The target, UPF0102 protein P261_01676 from Eubacteriales, ends in a leucine, which offered a binder both a hydrophobic side chain and a polar backbone at the tip of a glycine-rich tail.

Target sequence: MDRRQLGACYEQAVAIYLSKIGYQILCMNYTCYFGEIDIIAKEGDELVFIEVKYRSSRSYGDPAEAVTKRKQQKIYLCANHYMKAHRLVDIPCRFDVVAVCKEQIRIIRNAFGGL

Starting nanobody sequence: QVQLVESGGGLVQAGDSLRLSCAASGRTFERYVMAWFRQAPGKEREFVAAINDRGDITYYADSVRGRFTISKDNAKNTVNLRMNSLKSEDTAIYYCAARDARRLTDFKDASGYDYWGQGTQVTVSS

Computed backbone of the complex, before any changes:
Amino acid sequence: MDRRQLGACYEQAVAIYLSKIGYQILCMNYTCYFGEIDIIAKEGDELVFIEVKYRSSRSYGDPAEAVTKRKQQKIYLCANHYMKAHRLVDIPCRFDVVAVCKEQIRIIRNAFGGL
Amino acid sequence: QVQLVESGGGLVQAGDSLRLSCAASGRTFERYVMAWFRQAPGKEREFVAAINDRGDITYYADSVRGRFTISKDNAKNTVNLRMNSLKSEDTAIYYCAARDARRLTDFKDASGYDYWGQGTQVTVSS
Repeated sequence: MDRRQLGACYEQAVAIYLSKIGYQILCMNYTCYFGEIDIIAKEGDELVFIEVKYRSSRSYGDPAEAVTKRKQQKIYLCANHYMKAHRLVDIPCRFDVVAVCKEQIRIIRNAFGGL
Repeated sequence: QVQLVESGGGLVQAGDSLRLSCAASGRTFERYVMAWFRQAPGKEREFVAAINDRGDITYYADSVRGRFTISKDNAKNTVNLRMNSLKSEDTAIYYCAARDARRLTDFKDASGYDYWGQGTQVTVSS
């Protein structure tokens, strides 16, 4: 299984897990001119834009690390594009990171700041 | 609700530097996107710079990129705009604005901001 197939497997596993704990999955792999969002979901009344990070081994540093500032900016623009395309206005939103290490899934809610 | 008060404006010469400050009162300052807008006489209010709620991601209008720096101090409830290499076209009233970061809108659009200061005048003479 190559890295692309492995990433797709992990994103699907994350989506299943999130559904079990109360997220409503709205979109997978949303792509626009500005970039990509791995998972778009709702939890409660919040719209949640989710970046999935796979780690093949234990990383040193904060697991919420390391969605780079450049990647965060691309996600912001792409989230705005999604909301405009779906005519979503004034909806509470947040940005989560889901870290996957081996068989463990960890959710970091509000992992980086909003726009 | 949030109340915003700008300070630091004044008359300077082209090439000078100036630092604007915006003091915020009210709860939950750390949840707000902060921005600076400016309005020159006879022109519409235009976007200058924005900073996300945590203070770690910034955006600048092309006309000020590389010369202006926005920063946010959540502990002191302040937002600053350091303006270097000022030009006569920077002459304007500068406004501090705030919006709840959880409400996603176009950060360059003034209509997306809920709270505004009264403005501080910056005049750049040649």

Numbering here runs sequentially along each chain. That leucine, L115, initially lay against V33 in the nanobody's CDR1, Y59 in CDR2 and F107 in CDR3. CDR2 also met the target's helix around K69 to Y76, while CDR3 reached target M83 and the strand residue C93.

Structures and outcomes alike were computed, with a model's assessment standing in for any assay. Each trial made substitutions in the parent, the best nanobody up to that point.

## Trial 1: L104V

The CDR3 substitution L104V improved predicted binding and was carried forward. Leucine had rested against target A79, N80, M83 and C93. Valine kept these neighbours and added Y76 and F95, while binder R99 gained a hydrogen bond to target Y76. The shorter side chain may have let the loop settle closer to this largely hydrophobic patch.

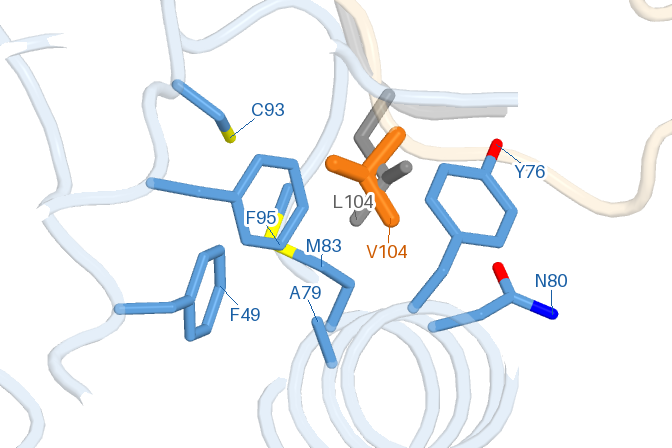
L104V beside target Y76, M83, C93 and F95, with the old side chain gray, the new one orange and target residues blue. In every panel, a dashed line is a polar contact in that particular model; the text goes by what most predictions agree on, which may be fewer bonds.

## Trial 2: T58V and D106I

Combining T58V in CDR2 with D106I in CDR3 brought a large predicted loss, and the parent stayed. Binder T58 had hydrogen-bonded through its backbone to target Q73, and binder D106 had formed a salt bridge with target K84. The variant could not be placed reliably. Isoleucine cannot pair with a charge, which was a plausible cause, although T58V may have contributed.

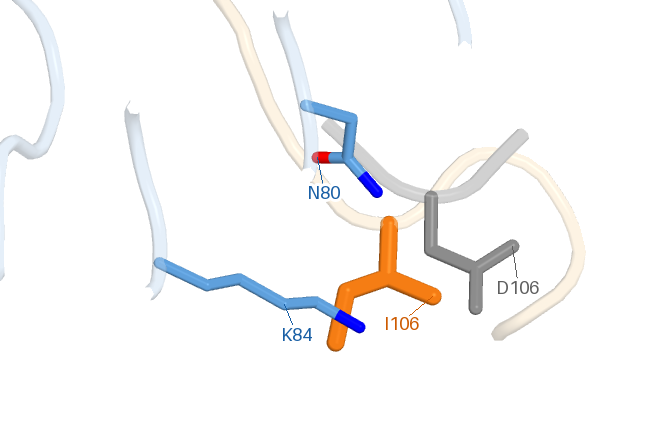
D106I near target N80 and K84, with the variant laid onto the parent's pose.

## Trial 3: A50N and R54S

The CDR2 pair A50N and R54S sharply reduced predicted binding and was dropped. In the parent, A50 grazed target L115, while R54 hydrogen-bonded to the target backbone at N110 and A111 and lay along F112 and G113. Serine lacks that reach, and asparagine could have crowded the leucine, but no dependable structure emerged to distinguish these explanations.

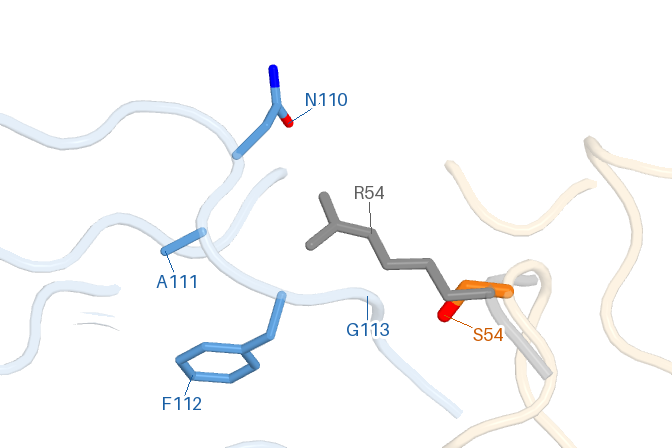
R54S beside target N110, A111, F112 and G113.

## Trial 4: R102I and F107W

With R102I and F107W in CDR3, the modelled interface deteriorated greatly, so neither was kept. Binder R102 had touched target P92 and bonded backbone to backbone with C93. Binder F107 had sat against target Y76 and L115. The new arrangement was uncertain: a larger ring might not have fitted, or branched isoleucine might have disturbed the backbone pairing.

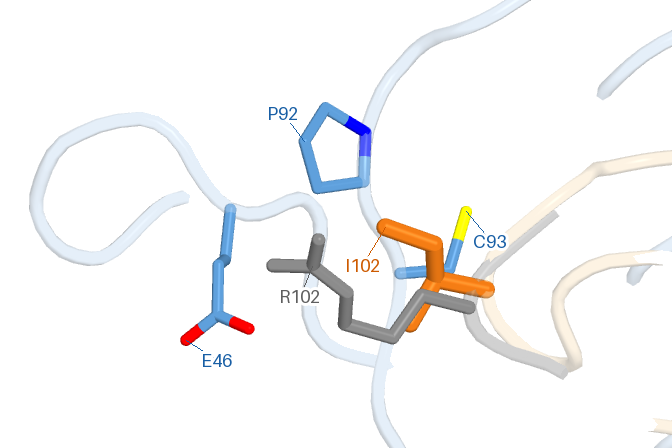
R102I near target E46, P92 and C93, superimposed on the parent's pose.

## Trial 5: I51F and N52L

Together, I51F and N52L in CDR2 were predicted to weaken binding severely, leaving the parent in place. Binder N52 had pressed against target L115, which binder I51 only brushed. Extra hydrophobic bulk may have fitted poorly beside the tail, though the variant gave no trustworthy pose to confirm this.

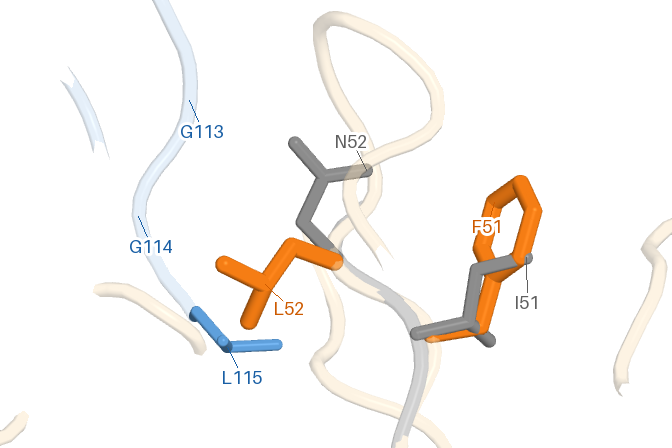
I51F and N52L near target G113, G114 and L115, overlaid on the parent's pose.

## Trial 6: V104F

V104F alone caused a large predicted loss, and valine was retained. It had nestled among target Y76, A79, N80, M83, C93 and F95, whereas phenylalanine left the binding mode unresolved. Since valine had also outperformed leucine, limited space seemed to matter more here than added hydrophobic surface.

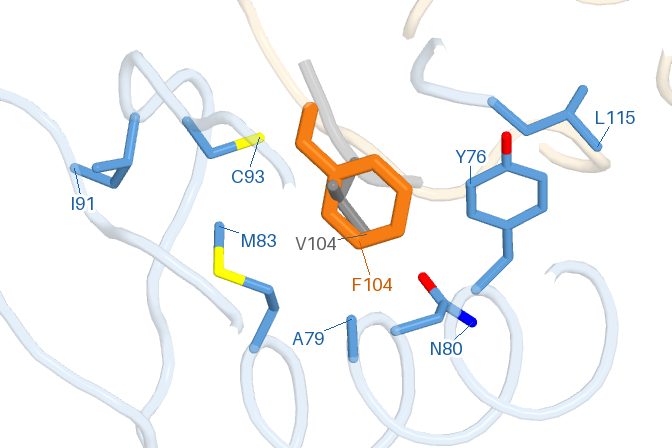
V104F among target Y76, A79, N80, M83 and C93.

## Trial 7: I57T and T105N

Predicted binding was reduced by I57T in CDR2 with T105N in CDR3, and the parent stood. Isoleucine had covered target K69, Q72 and Q73, while threonine contacted target L115 instead. Binder position 105 kept its backbone hydrogen bond to target Y76, but binder R99 lost its bond to the L115 backbone. The smaller, more polar threonine may have left the helix too exposed.

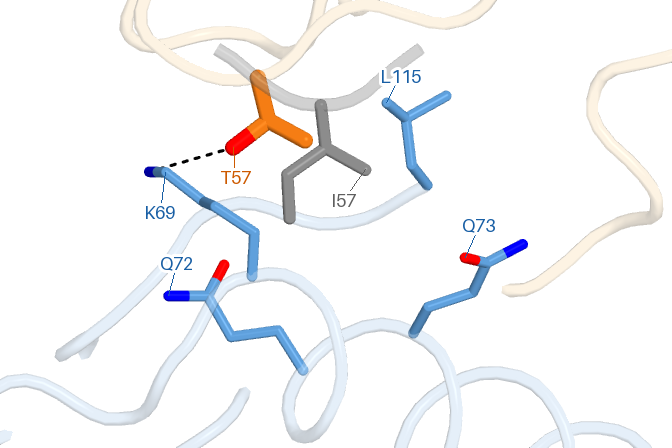
I57T with target K69, Q72, Q73 and L115.

## Trial 8: V33A and D114S

V33A in CDR1 and D114S in CDR3 gave a predicted gain and formed the new parent. Valine had packed against target L115, whereas alanine only skimmed it and G114. Binder position 114 had no persistent contact before or after. Elsewhere, binder N52 bonded to the target's G113 backbone, and binder I57 and R103 gained contacts with target L115 and D90, respectively. Trimming position 33 perhaps let neighbouring loops approach, but neither substitution was tested alone.

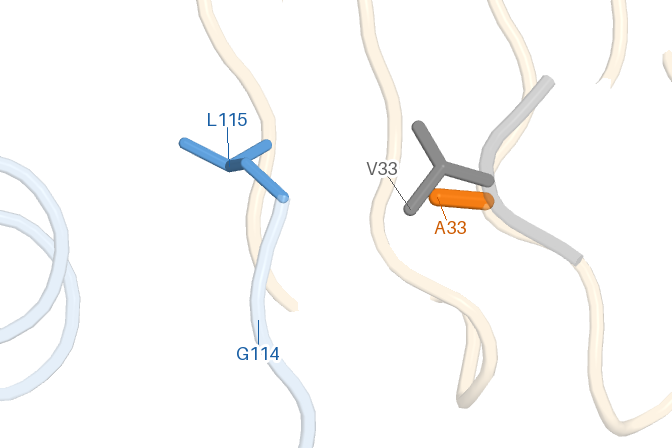
V33A next to target G114 and L115.

## Trial 9: R99N and R102T

A large predicted loss followed R99N and R102T in CDR3, and both were discarded. Binder R99 had hydrogen-bonded to target Y76 and the L115 backbone, while binder R102 had paired with target C93 through the main chain. Asparagine was probably too short to replace R99, although without a reliable complex threonine could not be cleared.

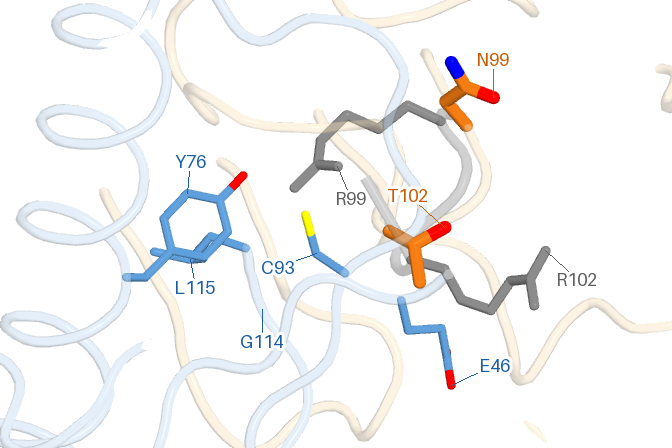
R99N and R102T near target Y76, C93 and L115, laid onto the parent's pose.

## Trial 10: I57F and V104S

The modelled interface improved with I57F and V104S, and both entered the parent. Phenylalanine kept isoleucine's contacts with target K69, Q72, Q73 and L115 and added the aromatic Y76. Serine retained only target M83 from valine's patch, but hydrogen-bonded to the target backbone at L88, D90 and I91, with main-chain pairing to D90 and I91.

Binder N52 exchanged its bond to target G113 for one to Y76, while binder T58 and R99 lost theirs to target Q73 and Y76. Broader packing and serine's polar anchoring apparently outweighed these losses.

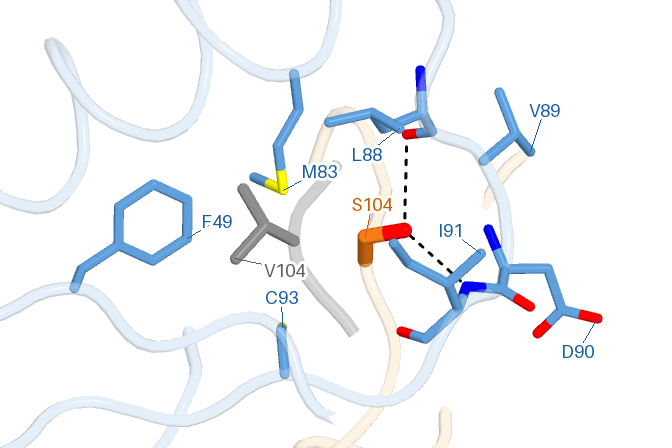
V104S beside target M83, L88, D90 and I91.

## Trial 11: F57I and D109S

The reversion F57I, joined by D109S in CDR3, greatly reduced predicted binding and was not adopted. Isoleucine still met the helix but no longer reached target L115, and binder D53 and A101 lost contacts with the target's tail glycines. Binder position 109 had no lasting contact either way, making the missing ring the likelier cause.

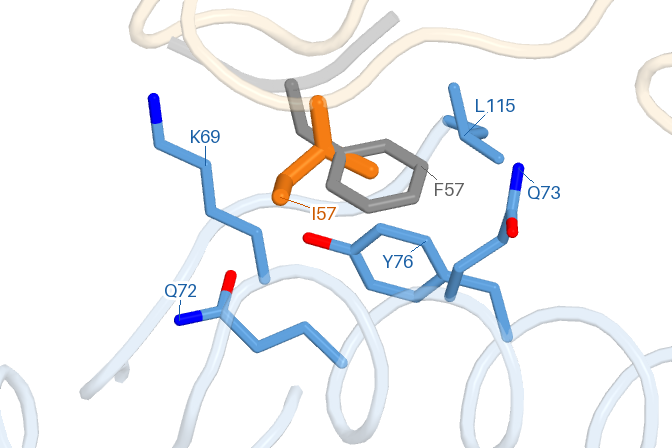
F57I against target K69, Q72, Q73, Y76 and L115.

## Trial 12: R102S

R102S left predicted binding essentially unchanged, so the parent kept arginine. Serine made the same main-chain hydrogen bond with target C93, suggesting that this position contributed through its backbone and needed neither length nor charge.

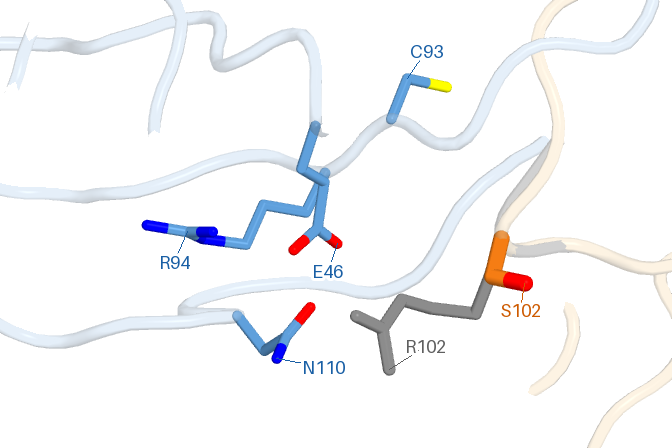
R102S near target E46, C93, R94 and N110.

## Trial 13: R103L and S104R

The CDR3 substitutions R103L and S104R were predicted to weaken binding greatly and were set aside. Leucine still touched target D90 and P92 but lost arginine's salt bridge and hydrogen bond to D90. Binder R104 abandoned serine's bonds to the target loop, instead contacting target M83, C93 and F95 and bonding to N80 and the L115 backbone. These contacts seemingly could not replace the hold around D90.

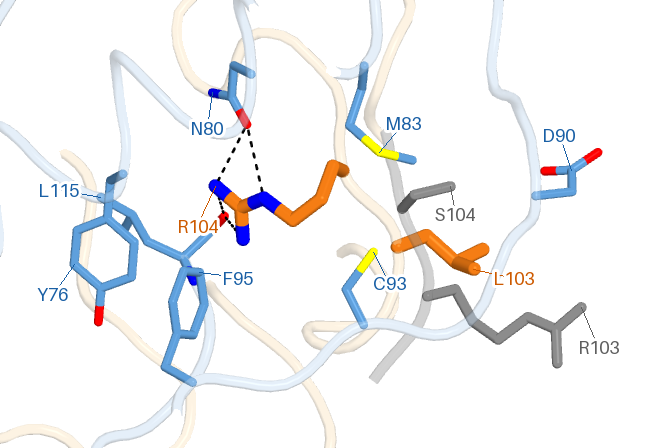
R103L and S104R with target N80, M83, D90, C93 and L115.

## Trial 14: D56Q and R102A

D56Q in CDR2 with R102A produced no clear predicted change, and the parent remained. Aspartate's backbone had bonded to target K69, whereas glutamine bonded to target Y76 and the G113 backbone and touched F112. Alanine preserved the pairing with target C93. Gains may have been offset as binder A33, D53 and R54 lost contacts along the tail.

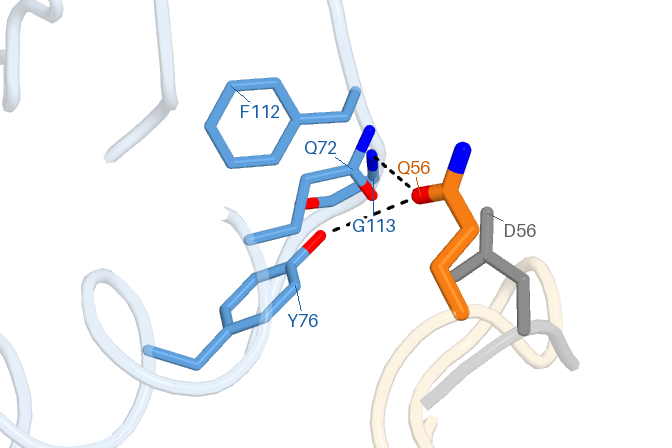
D56Q near target Y76, F112 and G113, with the old binder laid onto the new pose.

## Trial 15: F57I and S104Y

Pairing F57I with S104Y led to a large predicted loss, and neither went forward. Isoleucine again lost target L115, and binder D53 and A101 again shed tail contacts. Tyrosine reached the patch around target M83 and F95 and bonded to the Y76 backbone, but of serine's loop bonds kept only the pairing with target I91. Because F57I had already accompanied a large loss, tyrosine's share was unclear.

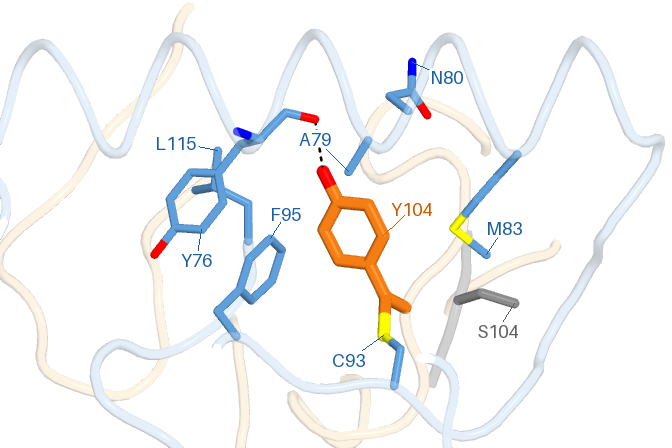
S104Y among target Y76, A79, N80, M83, C93 and F95.

## Trial 16: K108L and D109A

K108L and D109A in CDR3 were predicted to strengthen binding and were kept. Neither charged residue had held a steady contact. Afterwards, leucine lightly touched target N80, alanine remained unengaged, and binder F107 gained a backbone hydrogen bond to N80. The loop may have adjusted its shape, as the substituted side chains' contacts explained little.

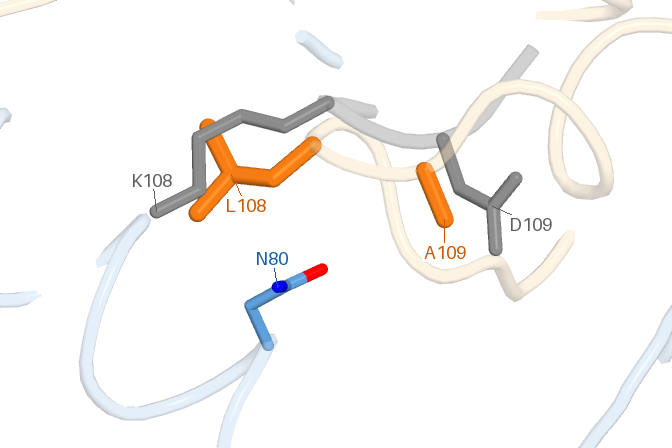
K108L and D109A with target N80.

## Trial 17: A33L and D106S

After A33L and D106S, the modelled interface deteriorated sharply, and the parent was retained. Leucine contacted target L115 as alanine had, but binder A50, D53 and D56 lost contacts, possibly through crowding. Serine gave up aspartate's salt bridge with target K84 and hydrogen bond to N80, merely grazing the latter. Either substitution could have been responsible.

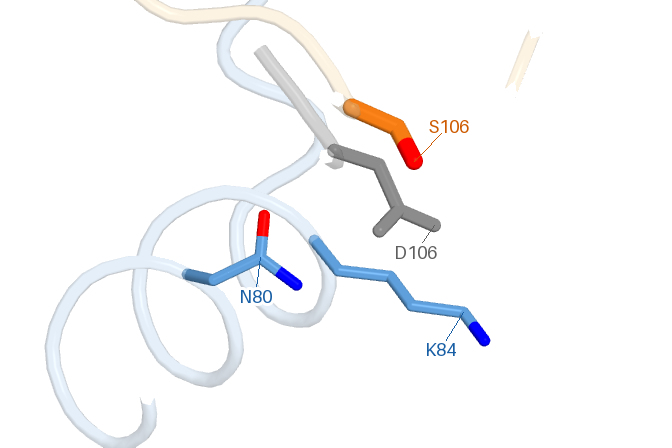
D106S beside target N80 and K84.

## The final design

The best design came from trial 16 and carried V33A, I57F, L104S, K108L, D109A and D114S. Its interface was confidently modelled, and predicted binding was greatly improved over the start.

Final sequence: QVQLVESGGGLVQAGDSLRLSCAASGRTFERYAMAWFRQAPGKEREFVAAINDRGDFTYYADSVRGRFTISKDNAKNTVNLRMNSLKSEDTAIYYCAARDARRSTDFLAASGYSYWGQGTQVTVSS

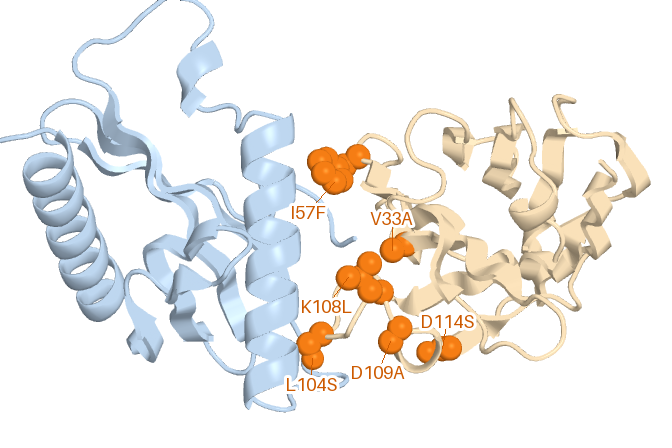
The whole final complex, with the target pale blue, the binder pale orange and side chains that differ from the start as orange spheres.

The predictions favored a binder that enclosed the target's L115 while bonding to nearby exposed backbone. On the binder, that meant small residues at 33 and 50, phenylalanines at 57 and 107 bridging tail and helix, and hydrogen bonds from N52, D53, R54 and R99. They also favored a small residue at binder position 104, with serine able to engage the target loop, and complementary charges in binder R103 and D106 opposite target D90 and K84. Binder position 102 tolerated serine or alanine.

The clearest thing to avoid was bulk at binder position 104. Paired substitutions also argued, less directly, against crowding the tail, removing the ring at 57, shortening R54 or R99, and breaking either salt bridge.